# Mutating a minibinder against a Turicibacter phosphoesterase

The target is a phosphoesterase from Turicibacter: MKIGVISDTHNVLRDDVLIYLKECDYIIHAGDVCKEEIIERLNEIANTFVVRGNNDKFEGLPDYLELEMNELLIYVVHDKKDIPKHVDNFDLVIYGHSHKYEYEVKDGVVYLNPGGCGRRRFSLSLTMAIVTIEDKEIKVTRINLED

The starting minibinder is: QTPEELEAEFKEWLASPKGPFEVAPEEMLKIVRALGKRGNKKLLRVAKMFLYIRKSFMSPEEYAEIAALIEEALQ

A model of the two together, with the target as the first chain:
Amino acid sequence: MKIGVISDTHNVLRDDVLIYLKECDYIIHAGDVCKEEIIERLNEIANTFVVRGNNDKFEGLPDYLELEMNELLIYVVHDKKDIPKHVDNFDLVIYGHSHKYEYEVKDGVVYLNPGGCGRRRFSLSLTMAIVTIEDKEIKVTRINLED
Amino acid sequence: QTPEELEAEFKEWLASPKGPFEVAPEEMLKIVRALGKRGNKKLLRVAKMFLYIRKSFMSPEEYAEIAALIEEALQ
């Protein structure tokens, strides 16, 4: 199972991002989509799970999701500060907001910020992640997006 | 179909890697009612997200009805 993990598109859906996502079974967007058209485009590629970011004006998107995929538990929220204190029952916690790629394993829980994949801002790298789940094992691949 | 069966169908649907698909408004209403009876707030939040993504495939009245049921059940 492959999951395309993106965040902070901010009105931009790059062609190189779409190429990687077309190989995925699911898409998770950690918020700050900003443009409904992006959600529609993503869902044409694969089943898309999306949470509300701080810049999203969309009423109706949930502020967080708790997902079960291949017997693994996934928590999705836009801002790291909103991660619950007790997430030890989750296998993967996905967030965004900072536009900075972060990967950490702490107490058996994988914490992932895929970084921003929309508009390039000077010195900030554009990134996304591919999460592969096989035999209850999580593999996270960082994708550095080019100009 | 019982609430338990509808919940299980929704879980199977979410686990399917078959790509984007549409759920008819009447089917989503059945699922939301079942999830509410089950008290399954985790899946109600997922239903909230899918209802929003698919709002262009239903009337404003259908969307508003189902959305209100979700919010009531999440309280």

All structures and changes in binding described here are predicted by computer, not measured.

## K42R and M49F

Binder Lys42 forms a salt bridge with target Glu66, while Met49 rests against the target's Phe49, Val50 and Pro62. What do K42R and M49F do?

The modelled interface deteriorates sharply. The new ring adds contacts with target Ile39, Thr48 and Leu61, but both binder salt bridges to Glu66 disappear, and binder Phe50 leaves target Phe49. Fitting the ring may shift the helix that carries it.

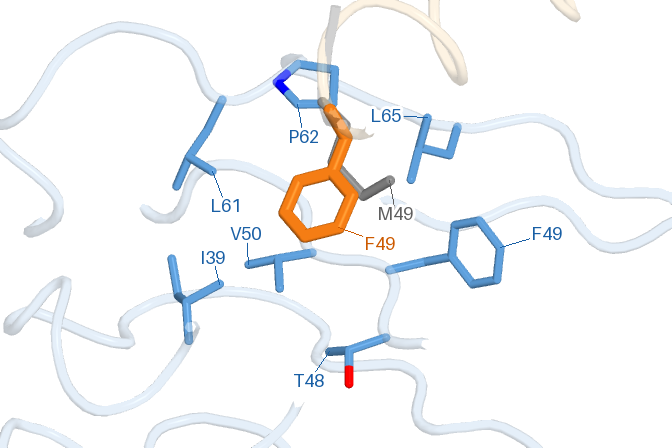
M49F, with the old side chain gray, the new one orange and target residues, including Phe49, Val50 and Pro62, blue. Each close-up shows one of several predicted models, with close polar atoms joined by dashes; the text goes by what most predictions agree on, which may be fewer bonds.

## P17Y and R45E

Binder Pro17 lies against target Asp25 and Tyr26, and binder Arg45 hydrogen-bonds to target Tyr64 and pairs with Glu66. How do P17Y and R45E fare?

They make the modelled interface much worse. Tyr17 trades proline's packing for a backbone hydrogen bond to target Asn47, and Glu45 touches only target Pro62. Reversing the charge near Glu66 probably contributes.

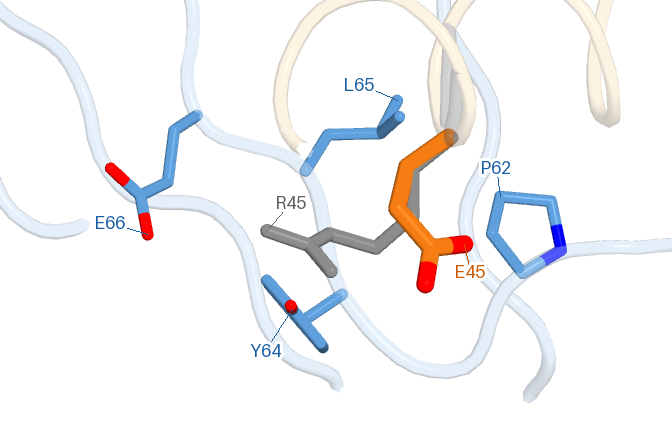
R45E beside target Pro62, Tyr64 and Glu66.

## M49R and Y52D

Near the binder's tucked-in Met49, its Tyr52 hydrogen-bonds to target Glu36 and covers Phe58, Gly60 and Leu61. What follows from M49R and Y52D?

The modelled interface deteriorates severely, and no reliable binding arrangement emerges. Burying charges against largely nonpolar surface is a likely cost.

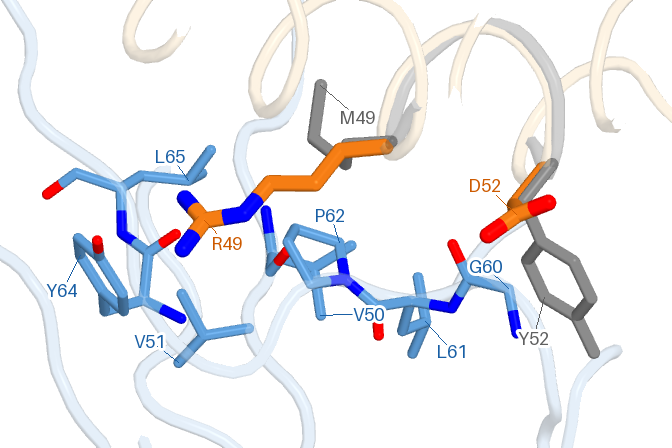
M49R and Y52D overlaid on the earlier pose, near target Val50, Leu61 and Pro62.

## F21L and M49K

Binder Phe21 only grazes target Asn47, whereas Met49 sits on the hydrophobic patch around target Val50. What about F21L with M49K?

Again there is a large deterioration, and the model cannot place the binder with confidence. Lysine is flexible like methionine, but its charge probably suits the patch poorly.

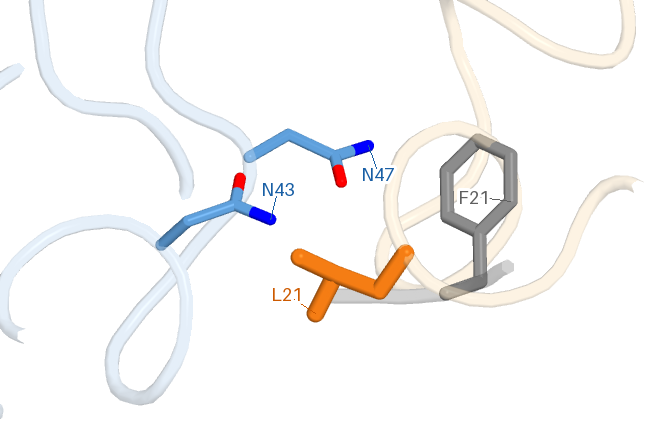
F21L overlaid on the earlier pose, near target Asn43 and Asn47.

## M49Y

What happens when M49Y alone replaces the methionine touching target Phe49, Val50 and Pro62?

The modelled interface deteriorates greatly, leaving the pose uncertain. Here one mutation is responsible, which suggests that the site prefers a slim, flexible side chain to a rigid ring with a polar tip.

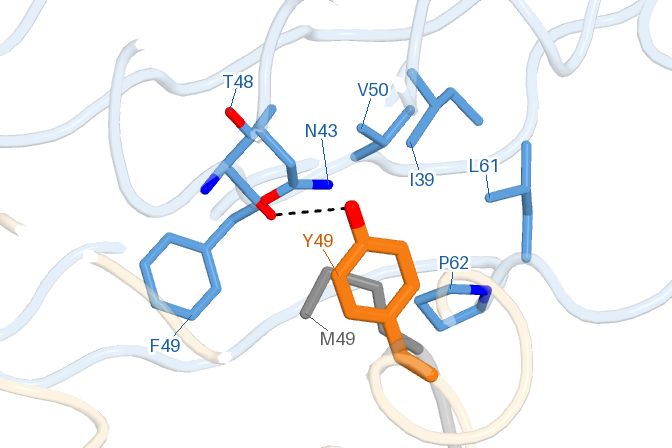
M49Y among target Ile39, Phe49, Val50 and Pro62.

## R45N and M49F

Binder Arg45 engages target Tyr64 and Glu66, one helical turn from where Met49 meets the hydrophobic patch. How does R45N combine with M49F?

The result is a far poorer modelled interface. Asn45 keeps the Tyr64 hydrogen bond but cannot form a salt bridge. The new ring again gains contacts while binder Phe50 loses target Phe49, so more contacts need not mean a better fit.

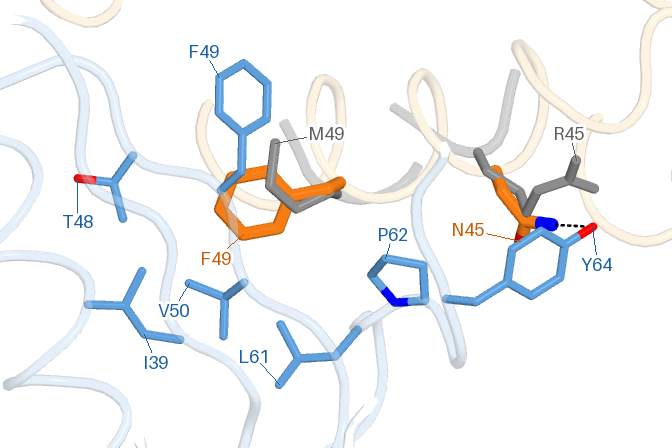
M49F and R45N with target Phe49, Val50, Pro62 and Tyr64.

## I53S and R54Q

Binder Ile53 leans on target Ile39, and neighbouring Arg54 has no consistent partner on the target. Where do I53S and R54Q lead?

The modelled interface deteriorates markedly, with no dependable pose. Losing isoleucine's nonpolar bulk is a plausible cause, though the two mutations are not separated.

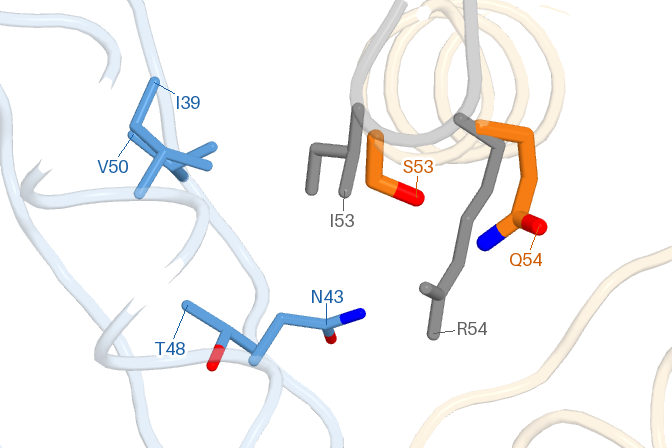
I53S and R54Q overlaid on the earlier pose, near target Ile39, Asn43 and Thr48.

## Y63F

Tyr63, in the binder's fourth helix, just brushes target Gly60. Does removing its hydroxyl with Y63F matter?

It does: the modelled interface deteriorates steeply, and the binder's placement becomes unclear. So faint a contact does not explain this.

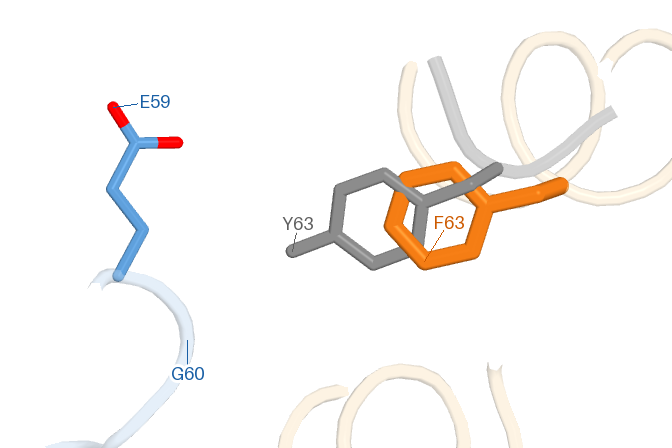
Y63F near target Glu59 and Gly60.

## Y52L

Binder Tyr52 spans target Glu36 and the loop from Phe58 to Leu61. How does Y52L compare?

The modelled interface deteriorates. Leu52 still touches the loop but loses Glu36, probably because it covers less surface than an aromatic ring.

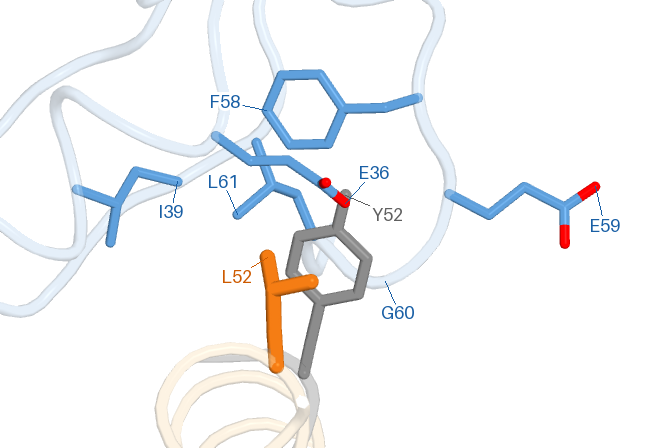
Y52L facing target Glu36, Phe58 and Leu61.

## S16T and Y52F

Binder Ser16 makes a backbone hydrogen bond to target Tyr26, and the hydroxyl of binder Tyr52 bonds to target Glu36. What comes of S16T and Y52F?

The modelled interface improves, making this the best design so far, and both mutations carry forward. Thr16's backbone bonds to target Asn47 instead. Phe52 gives up the hydrogen bond but keeps its packing and adds target Ile39 and Glu59. The ring seems to matter more than the hydroxyl, although either mutation could supply the gain.

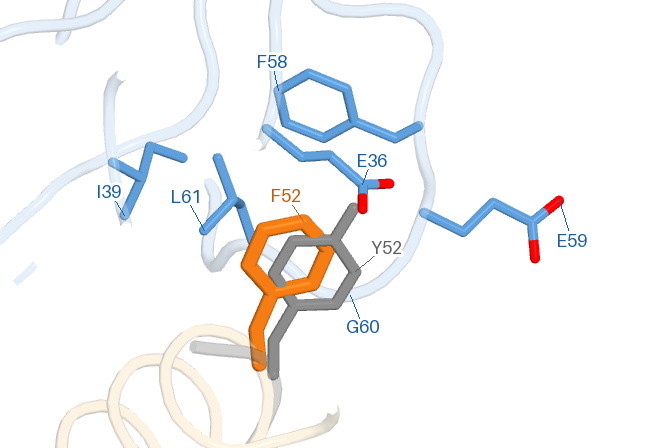
Y52F with target Glu36, Ile39, Phe58 and Glu59.

## M49L and R54P

Binder Met49 still touches target Phe49, Val50 and Pro62, while binder Arg54 makes no lasting contact. What is the effect of M49L with R54P?

A large deterioration of the modelled interface follows, without a trustworthy pose. Proline may disrupt the binder's third helix, and branched leucine may fit less well than methionine.

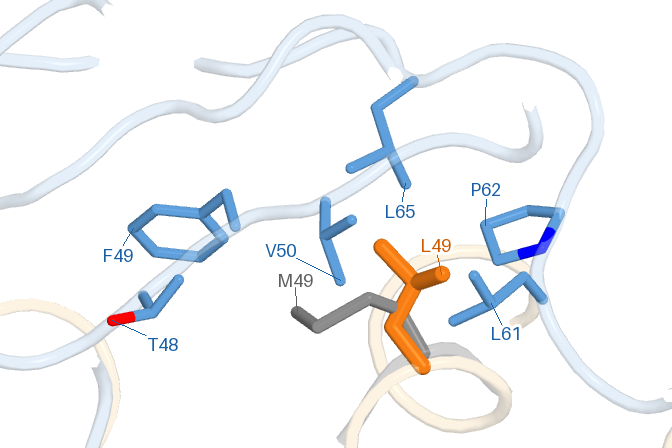
M49L overlaid on the earlier pose, near target Phe49, Val50 and Pro62.

## L14Y and V46P

Binder Leu14 and Val46 both contact target Phe49, and Leu14's backbone bonds to target Tyr26. How does the design respond to L14Y and V46P?

Its modelled interface deteriorates heavily. Tyr14 keeps the packing but loses the bond, Pro46 touches target Leu65 instead, and binder Arg45 loses its salt bridge. Proline, which lacks a backbone NH, may distort the helix.

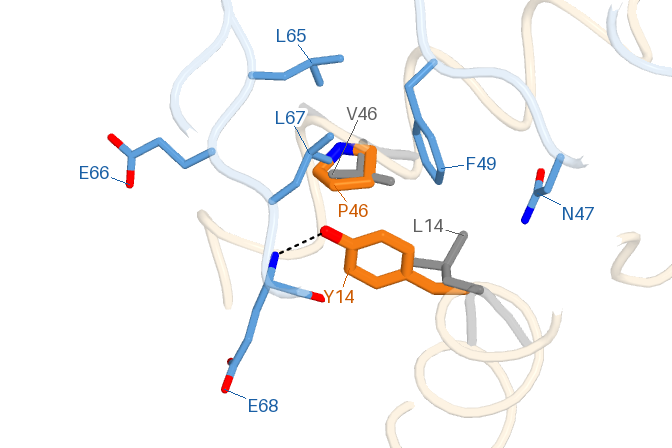
L14Y and V46P with target Asn47, Phe49 and Leu65.

## W13I

Trp13, in the binder's first helix, hardly reaches target Asn47. What does W13I change?

The modelled interface improves, and W13I joins the best design so far. Ile13 is just as peripheral. Elsewhere, binder Val46 and Lys48 gain target Leu65 and Leu61 respectively, while binder Leu14 loses its Tyr26 bond and Phe52 loses target Ile39. The binder may settle differently, but these contacts offer no clear explanation.

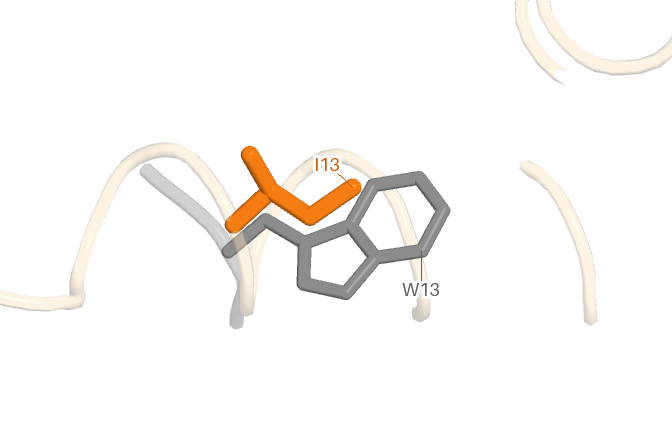
W13I, with no target residue close enough to draw.

## F21V and V46N

Binder Phe21 now lies against target Asn43 and Glu44, and binder Val46 against target Phe49 and Leu65. What do F21V and V46N bring?

Together they improve the modelled interface, and both are kept. Asn46 hydrogen-bonds to the backbone of target Glu66. Val21 only skims target Asn47, while binder Lys18 gains hydrogen bonds to the target backbone at Lys22, Asp25 and Asn47. A smaller residue 21 may let its loop settle closer, though the credit cannot be divided.

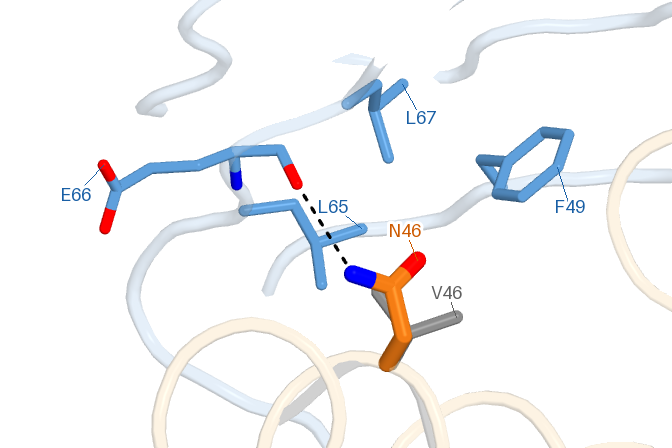
V46N beside target Phe49, Leu65 and Glu66.

## R45N and N46S

Binder Arg45 contacts target Pro62, Tyr64 and Glu66, and binder Asn46 holds the Glu66 backbone. What if R45N and N46S shorten both side chains?

The modelled interface deteriorates. Asn45 retains Pro62 and the Tyr64 hydrogen bond but lacks the salt bridge, and Ser46 misses the backbone bond. Losing both links to Glu66 is the likely reason.

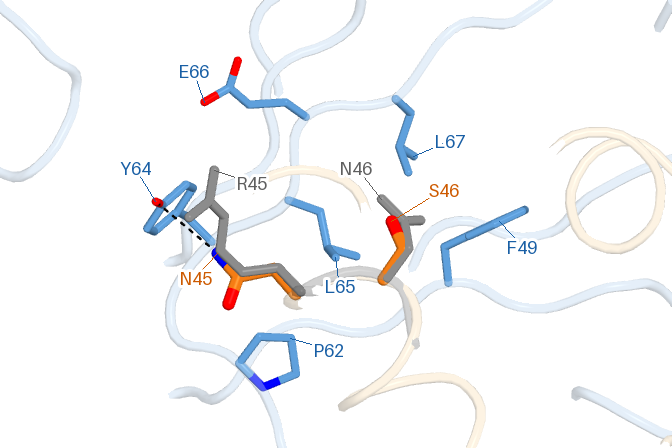
R45N and N46S near target Pro62, Tyr64 and Glu66.

## N46L and F52S

Binder Asn46 bonds to target Glu66, and binder Phe52 covers target Glu36, Ile39 and the Phe58 loop. How do N46L and F52S turn out?

The modelled interface deteriorates drastically, and no convincing pose is found. Leucine's side chain cannot hydrogen-bond and serine cannot fill a ring's space, so two anchors are probably lost at once.

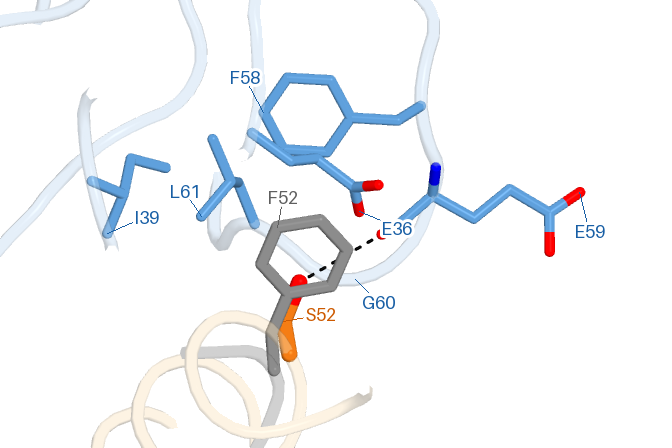
F52S facing target Glu36, Ile39 and Phe58.

## N46E

What does N46E do in place of the binder asparagine that bonds to the backbone of target Glu66?

It leaves the modelled interface far worse and the pose unresolved. Glutamate lacks asparagine's hydrogen-bond donor and is probably repelled by Glu66.

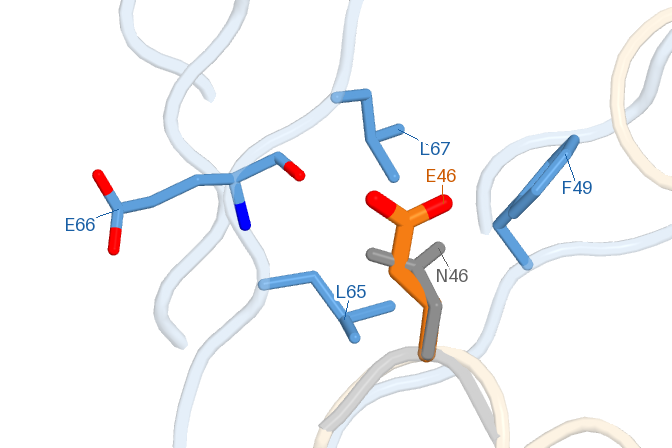
N46E overlaid on the earlier pose, near target Leu65, Glu66 and Leu67.

## The design with W13I, S16T, F21V, V46N and Y52F

The best design overall, with a modelled interface that is confidently predicted and greatly improved over the start, is: QTPEELEAEFKEILATPKGPVEVAPEEMLKIVRALGKRGNKKLLRNAKMFLFIRKSFMSPEEYAEIAALIEEALQ

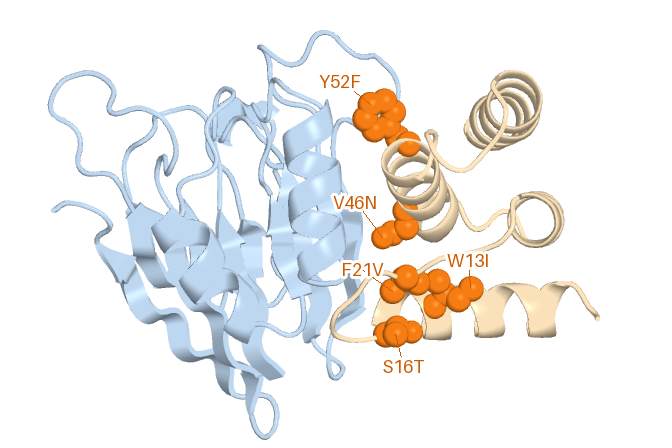
The final complex, with the target pale blue, the binder pale orange and the mutated side chains as orange spheres.

## What this target wants

The predictions favor a binder whose third helix supplies a nonpolar core: flexible Met49 against target Phe49, Val50 and Pro62, an aromatic ring at 52 beside the target's Phe58 loop, and Ile53 against target Ile39. Polar contacts flank this core. Binder Arg45 engages target Tyr64 and Glu66, neutral Asn46 bonds to the Glu66 backbone, and binder Lys55 pairs with target Glu36.

Binder residues 14 to 18 add a second grip around target Asp25, Tyr26 and Asn47, largely through backbone hydrogen bonds. The favored design has smaller nonpolar side chains nearby, at 13 and 21.

Single mutations argue against tyrosine at binder position 49, leucine at 52, glutamate at 46 and phenylalanine at 63. With less certainty, paired mutations suggest avoiding other replacements for Met49, polar residues at 52 or 53, the loss of Arg45's positive charge, and proline in the third helix.